Edits to an antibody Fv directed at the GpW protein

Target, the GpW protein from Hyphomicrobiales: MSVDWTNPCARAAALRTAYFELLSGAGEVSIRHRSGETDREVSFAASDLGRLRQEMQSAEDACLVVSGRAPIRRRGSISAGRM

Starting Fv, numbered sequentially along each chain: VH: EVQLVESGGGLIQPGGSLRLSCAASGLTIGVYLMSWVRQAPGKGLEWVSVIIDESKIYYADSVKGRFTISRDNSKNTLYLQMNSLRAEDTAVYYCARIYPSLDSWGQGTLVTVSS VL: DIQMTQSPSSLSASVGDRVTITCQASQDGNRYLNWYQQKPGKAPKLLIYDISTLYTGVPSRFSGSGSGTDFTFTISSLQPEDIATYYCQQVRNHRITFGQGTRLEIK

This is the structural model for those sequences.
């Protein structure tokens, strides 16, 4: 079952799960995801932890925006759904 | 800024129940990994539970089956339901966010389980 | 279950000293060992994550290193405000585990 990558809250949840699996000692974690009709797989090894954190933060911020709880925007910030 | 405030601690007899609350401001509980960590008086830190999302939750073996972590995203509040309390559950209970690790902590609420 | 043993359990040192605390895991843990500082009566604070990465706002006198089962936390020049108990922490098999703590005092 693939994660709807266009839904930032679903994306954030999948990334949090992958993050905890890596922290727990997994050598690699994979997420099967879809954007429209396109299925993809993204994988994270221990060396990708920094990239995973960045993607997780971006997805969490986007999830906040669509939920009506936008990150506090101060001049120059970009957040989906603001303005 | 980021603030986590625990409440609901108190004195309870063995076998009793308490529900702890962790109210958040400056962060949205529902988008982060959240954890409970406890510390018995004069002792070290002991992890209790982590919630990744409502369907992915882990517990320390010492509390599994007795404690339940949950959150109410509309109230921006994390909970710990503690049942069948024992003397060894006496501790200050902290809630914390994991981002990248336990980076934001509340100041704790004391639970004392004593006859 | 992974056990983590810190050494020493307590120590005293003078301002300006180099302080070293070790954390030994009972088995080869993952690479994401973290260090926390807890001052008396306060909640812990994250200092170092992923073995050696300083958390934002943490002074550069703090550092971490290590691999496998053996990890080291160092304060290069001890300051009076560093009086605290220090904990290492890892995650393994979906369990978060702390070391027993090291209490640091100033002479």
């Amino acid at each position: 079952m693939s994660v709807d990558w266009t839904n930032p809250c679903a994306r954030a949840a999948a990334l949090r799960t992958a993050y905890f699996e890596l922290l727990s000692g997994a050598g690699e974690v994979s997420i099967r995801h879809r954007s429209g009709e396109t299925d993809r797989e993204v994988s994270f090894a221990a060396s990708d932890l920094g990239r995973l954190r960045q993607e997780m933060q971006s997805a969490e911020d986007a999830c906040l925006v669509v939920s009506g709880r936008a990150p506090i925007r101060r001049r120059g910030s970009i957040s989906a759904g603001r303005m | 800024e980021v603030q986590l405030v625990e409440s609901g601690g108190g004195l309870i007899q063995p076998g009793g129940s308490l529900r702890l609350s962790c109210a958040a401001s400056g962060l949205t509980i529902g988008v982060y990994l959240m954890s409970w960590v406890r510390q018995a008086p004069g002792k070290g830190l002991e992890w209790v539970s982590v919630i990744i999302d409502e369907s992915k939750i882990y517990y320390a073996d010492s509390v599994k089956g007795r404690f339940t972590i949950s959150r109410d995203n509309s109230k921006n509040t994390l909970y710990l339901q503690m049942n069948s309390l024992r003397a060894e559950d006496t501790a200050v209970y902290y809630c914390a966010r994991i981002y990248p690790s336990l980076d934001s902590w509340g100041q704790g609420t004391l639970v004392t389980v004593s006859s | 279950d992974i056990q983590m043993t810190q050494s020493p359990s307590s120590l005293s040192a003078s301002v300006g000293d180099r302080v070293t605390i070790t954390c030994q895991a009972s088995q080869d843990g993952n690479r994401y060992l973290n260090w926390y500082q807890q001052k008396p009566g306060k909640a812990p604070k994250l200092l170092i994550y992923d073995i050696s990465t300083l958390y934002t706002g943490v002074p550069s006198r703090f550092s971490g290193s290590g691999s496998g089962t053996d990890f080291t936390f160092t304060i290069s020049s001890l300051q009076p405000e560093d009086i605290a108990t220090y904990y290492c922490q890892q995650v393994r098999n979906h369990r978060i585990t702390f070391g027993q703590g090291t209490r640091l005092e100033i002479k």

All structures and binding outcomes described here were computed rather than measured.

The first design examined heavy I52Y, and predicted binding was greatly diminished. In CDR-H2, I52 had rested against target R16 and F20 and formed a backbone hydrogen bond to R16. The tyrosine variant could not be placed reliably, so its contacts were unknown, but the ring may have been too large for the site. The starting Fv remained the baseline.

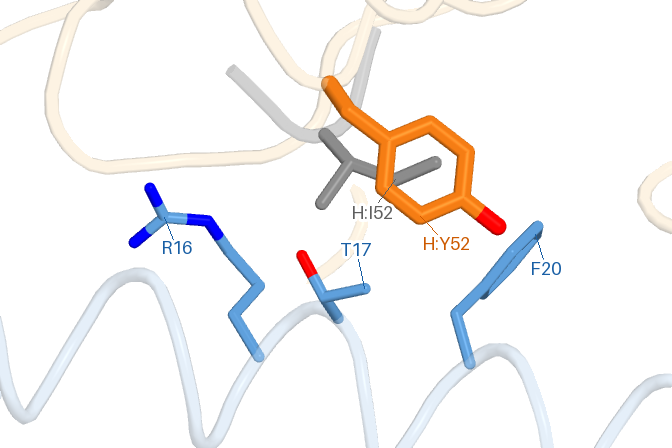
Heavy I52Y with target R16, T17 and F20, showing the old side chain in gray, the new one in orange and target residues in blue. These views use one predicted model apiece and draw its polar contacts as dashes; the description keeps to bonds found in a majority of the models.

With heavy I98L, predicted binding improved. In CDR-H3, I98 had made no consistent contact, whereas leucine grazed target Y19, F20 and L23, although neighboring heavy Y99 stopped packing against target Q57. Moving the branch point of the side chain outward probably suited this hydrophobic patch. The design became the baseline.

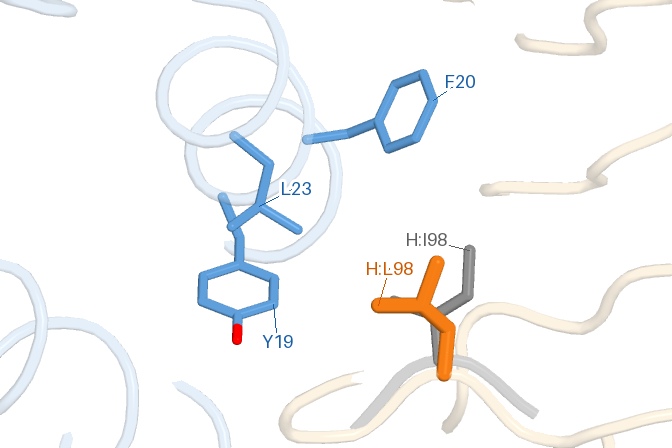
Heavy I98L with target Y19, F20 and L23.

In the modelled complex, the heavy P100K variant bound about as favorably as the baseline. The backbone of P100 had hydrogen-bonded to target Y19, while lysine only brushed Y19 and R53 of the target. The backbone of heavy Y99 took over the bond to Y19, which may have offset the loss. Proline was retained.

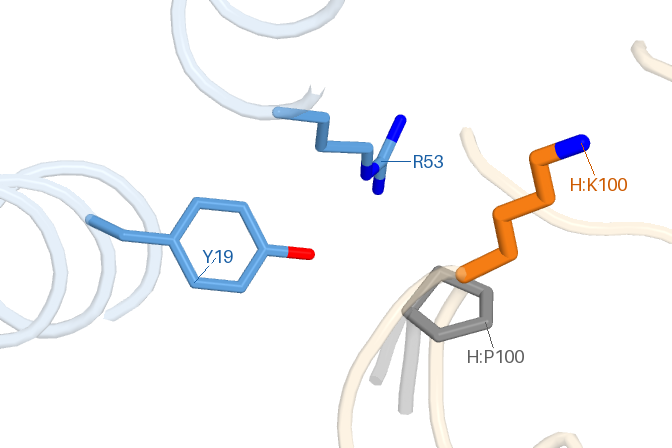
Heavy P100K with target Y19 and R53.

The next design combined heavy L33F/Y99D with light D50E, and predicted binding fell sharply. Heavy Y99 had packed against target M56 and hydrogen-bonded to Q57 and the R53 backbone, but aspartate scarcely reached Q57. Heavy F33 added target Y19 to the leucine's contacts with R16 and F20, while heavy V50 lost target F20 and heavy I52 lost target T17. Light E50 preserved the salt bridge to target R53. Replacing a ring with a charge beside M56 was a plausible cause, although no edit was isolated. None was kept.

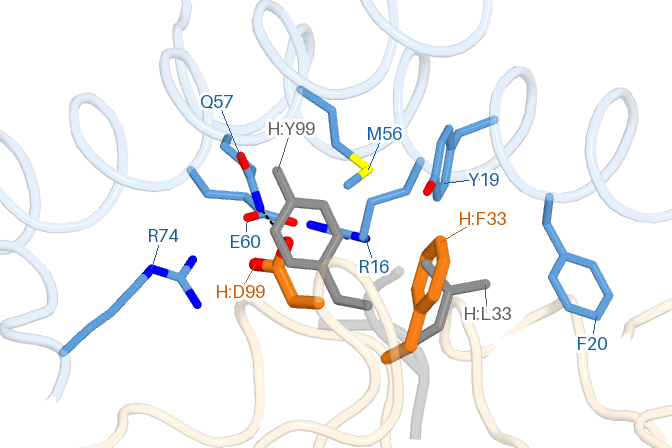
Heavy L33F/Y99D with target R16, Y19, F20, M56, Q57 and E60.

For heavy P100F, predicted binding was essentially unaffected. Phenylalanine lay against target R53 and S77, and the backbone hydrogen bond to target Y19 again passed to heavy Y99. The added packing brought no evident net benefit, and the baseline stood.

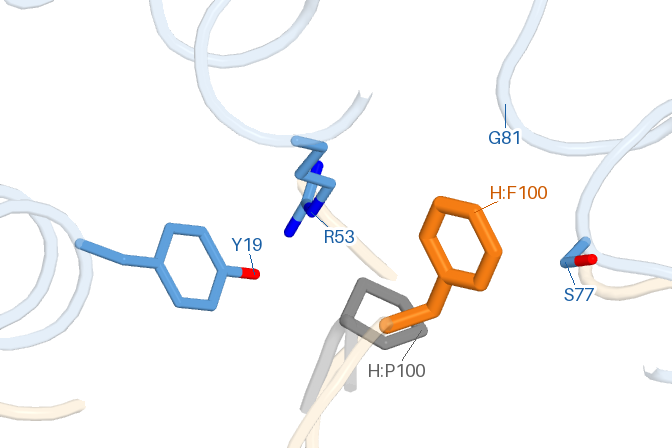
Heavy P100F with target Y19, R53, S77 and G81.

The heavy Y32M variant was computed to bind about as well as the baseline. In CDR-H1, Y32 had packed against and hydrogen-bonded to target R73, whereas methionine met target I72 and R74. One set of contacts apparently substituted for the other, and the edit was not adopted.

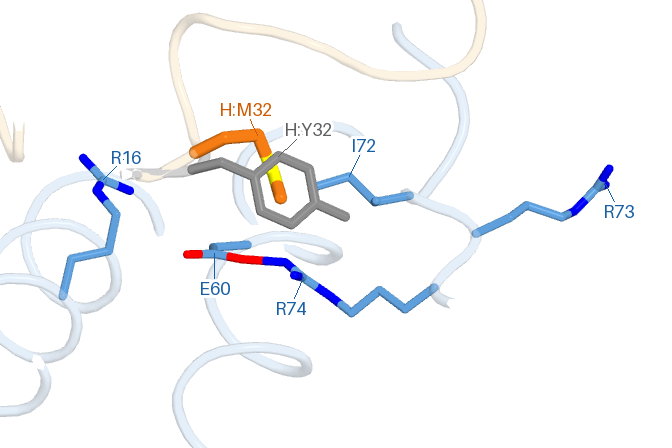
Heavy Y32M with target R16, E60, I72, R73 and R74.

Heavy T28F/Y32D was examined next and left predicted binding about the same. Heavy F28 kept the threonine's contact with target L64 and extended to R69. Heavy D32 gave up target R73 and placed a negative charge near target E60. Added packing and charge repulsion may have cancelled, or both may have mattered little. Neither edit was retained.

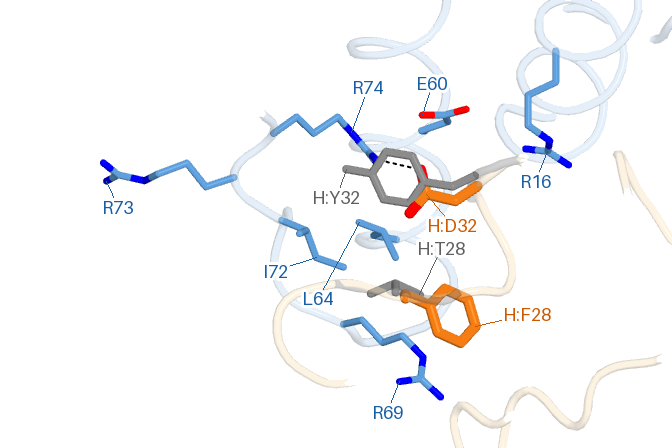
Heavy T28F/Y32D with target E60, L64, R69 and R73 among the residues drawn.

With heavy T28Y and light R92H, predicted binding was effectively unchanged. Like phenylalanine, heavy Y28 spanned target L64 and R69, and light H92 only skimmed target S24, as arginine had. A ring at heavy position 28 had thus widened the contact in two designs without improving either. The baseline was kept.

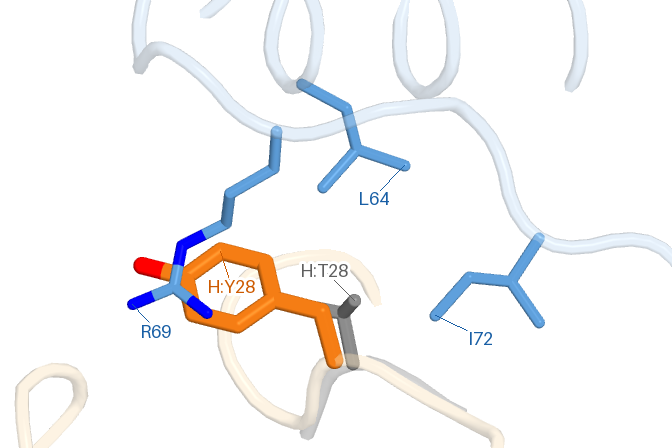
Heavy T28Y with target L64, R69 and I72.

In the model, the light Y55S variant bound about as favorably as the baseline. Neither residue at this CDR-L2 position held a persistent contact with the target, which probably explained the tolerance. Light N30 and Y32 gained hydrogen bonds to the target backbone at L23 and A46, respectively, without evident benefit. The edit was set aside.

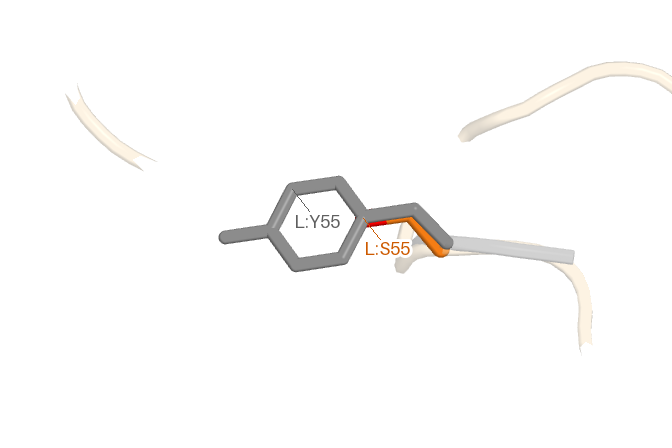
Light Y55S, with no target residue near enough to be drawn.

Light Y49Q/T56H/V91Q was then examined, and it greatly diminished predicted binding. The framework residue Y49 had lain against target R53, a contact that glutamine did not sustain. In CDR-L3, V91 had nestled among target F20, L23 and S24, whereas Q91 kept only L23. Light position 56 made no lasting contact in either form. Heavy Y99 and P100 also lost their hydrogen bonds to target R53 and Y19, respectively. The two polar replacements were the likelier causes, but their effects could not be separated. All three edits were discarded.

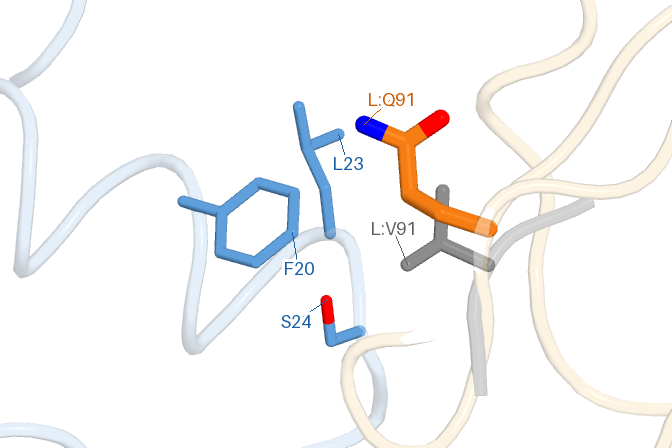
Light V91Q with target F20, L23 and S24.

With heavy Y99S, predicted binding suffered. Serine hydrogen-bonded to target E60 but lost the tyrosine's contacts with target R53, M56 and Q57. The Fv shifted, gaining a salt bridge from heavy K56 to target E21 and a backbone hydrogen bond from heavy G26 to target R69, while losing packing at target L22 and L64. The new polar contacts apparently could not replace a ring lying against the helix, and the edit was rejected.

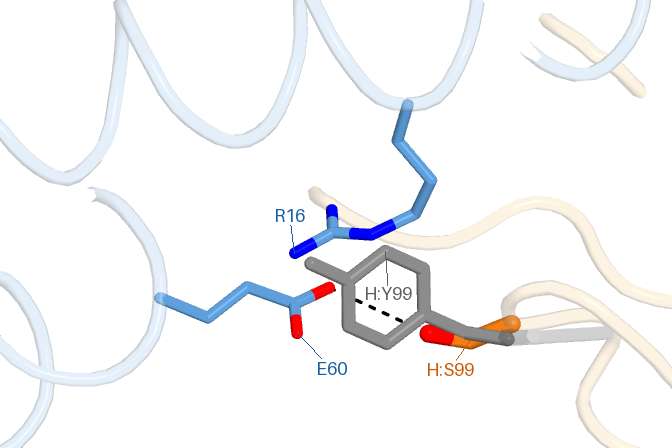
Heavy Y99S with target R16 and E60, the old binder superimposed on the new pose.

The variant carrying heavy I52V/Y99F and light H94Y was predicted to bind about as well as the baseline. Heavy V52 kept the contacts with target R16 and F20 but lost T17, and adjacent heavy D53 gained a salt bridge to R16. Heavy F99 packed against target R53 and M56 without the tyrosine's hydrogen bonds. Light Y94 stayed against target F20 and E21 and kept its backbone bond to S24, but lacked the histidine's hydrogen bond to E21. The preserved packing may have explained the even result. The baseline did not change.

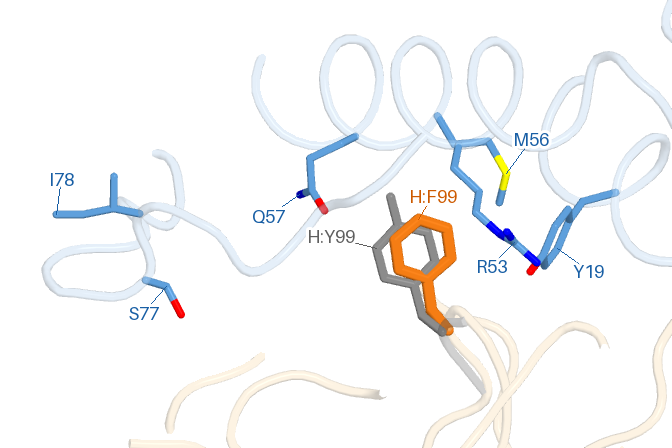
Heavy Y99F with target Y19, R53, M56, Q57, S77 and I78.

The next design carried heavy Y32N/Y99F, which enhanced predicted binding. Heavy N32 gave up target R73 and only grazed R16, E60 and I72. Heavy F99 traded the hydroxyl's hydrogen bonds for packing across target Y19, R53, M56 and Q57. A small, uncharged residue at position 32 may have helped the ring settle, but neither edit was tested alone, and Y99F had already appeared in a design that brought no gain. The pair entered the baseline.

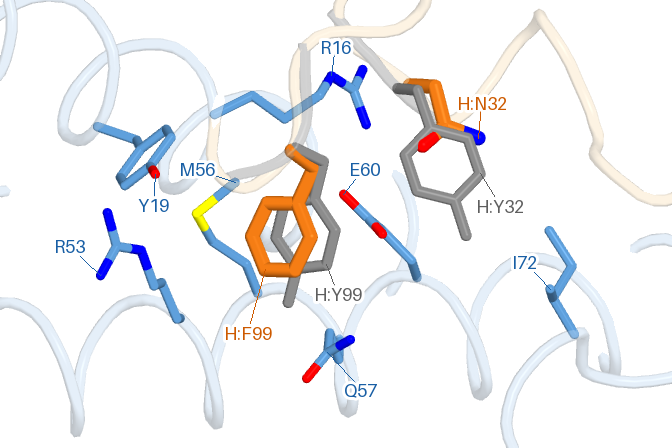
Heavy Y32N/Y99F with target R16, Y19, R53, M56, Q57, E60 and I72.

With heavy I52V/D53T and light R92Y, predicted binding improved. Heavy V52 again held target R16 and F20 while releasing T17. Heavy D53 had been only marginally in touch with target A13, R16 and T17, whereas threonine sat against A13, and heavy L33 gained target Y19. Light Y92, like the arginine, barely reached target S24. The methyl group of threonine may have suited the small, nonpolar alanine, although the gain could be assigned only to the set. All three edits were carried forward.

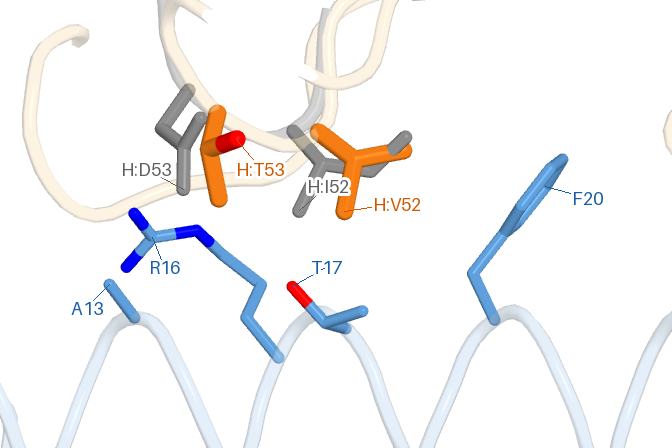
Heavy I52V/D53T with target A13, R16, T17 and F20.

In the modelled complex, the heavy P100T variant bound less favorably than the baseline. Threonine kept the backbone bond to target Y19 and added side-chain hydrogen bonds to Y19 and R53. However, heavy F99 lost its packing against Y19, as did light Y49 against R53. Because lysine and phenylalanine had been tolerated on an earlier baseline, this disturbance of the neighbors was a likelier cause than the removal of proline itself. The edit was not kept.

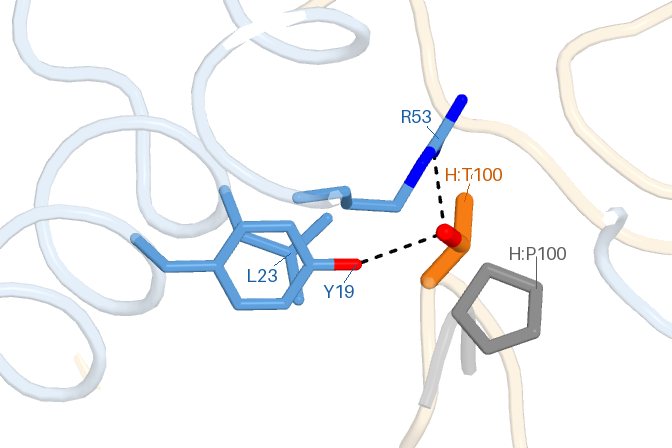
Heavy P100T with target Y19, L23 and R53.

The best design overall carried heavy Y32N/I52V/D53T/I98L/Y99F and light R92Y. It was predicted to bind far more favorably than the starting Fv, and its interface was modelled with confidence.

Final Fv: VH: EVQLVESGGGLIQPGGSLRLSCAASGLTIGVNLMSWVRQAPGKGLEWVSVIVTESKIYYADSVKGRFTISRDNSKNTLYLQMNSLRAEDTAVYYCARLFPSLDSWGQGTLVTVSS VL: DIQMTQSPSSLSASVGDRVTITCQASQDGNRYLNWYQQKPGKAPKLLIYDISTLYTGVPSRFSGSGSGTDFTFTISSLQPEDIATYYCQQVYNHRITFGQGTRLEIK

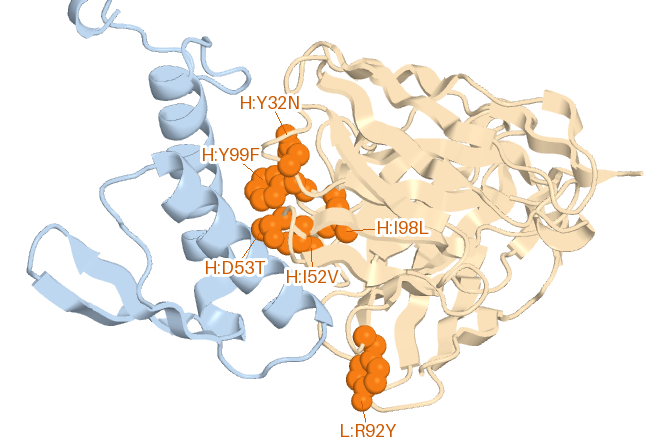
The final complex, with the target in pale blue, the binder in pale orange and the side chains that differ from the start as orange spheres.

Taken together, the predictions favored nonpolar coverage of the target helix bearing R16, Y19, F20 and L23. This came from aliphatic residues at heavy 33, 50 and 52 and light 91, together with the rings of heavy Y58 and light Y32. Leucine at heavy 98 was the only edit to help on its own. Against the target helix bearing R53, M56 and Q57, the predictions favored an aromatic residue at heavy 99, whose hydroxyl was dispensable, while light Y49 and an acidic residue at light 50 engaged R53. Hydrogen bonds to target R16, Y19, E21 and S24, mostly from the binder's backbone, completed the interface. Small, uncharged residues at heavy 32 and 53 were favored as parts of combined edits.

The changes to avoid, by these predictions, were tyrosine at heavy 52, serine at heavy 99, threonine at heavy 100 and, less certainly because they came with other edits, aspartate at heavy 99 and glutamine at light 49 or 91. Extra contacts at the rim brought no evident gain, and new hydrogen bonds were not favored when they came at the cost of central packing.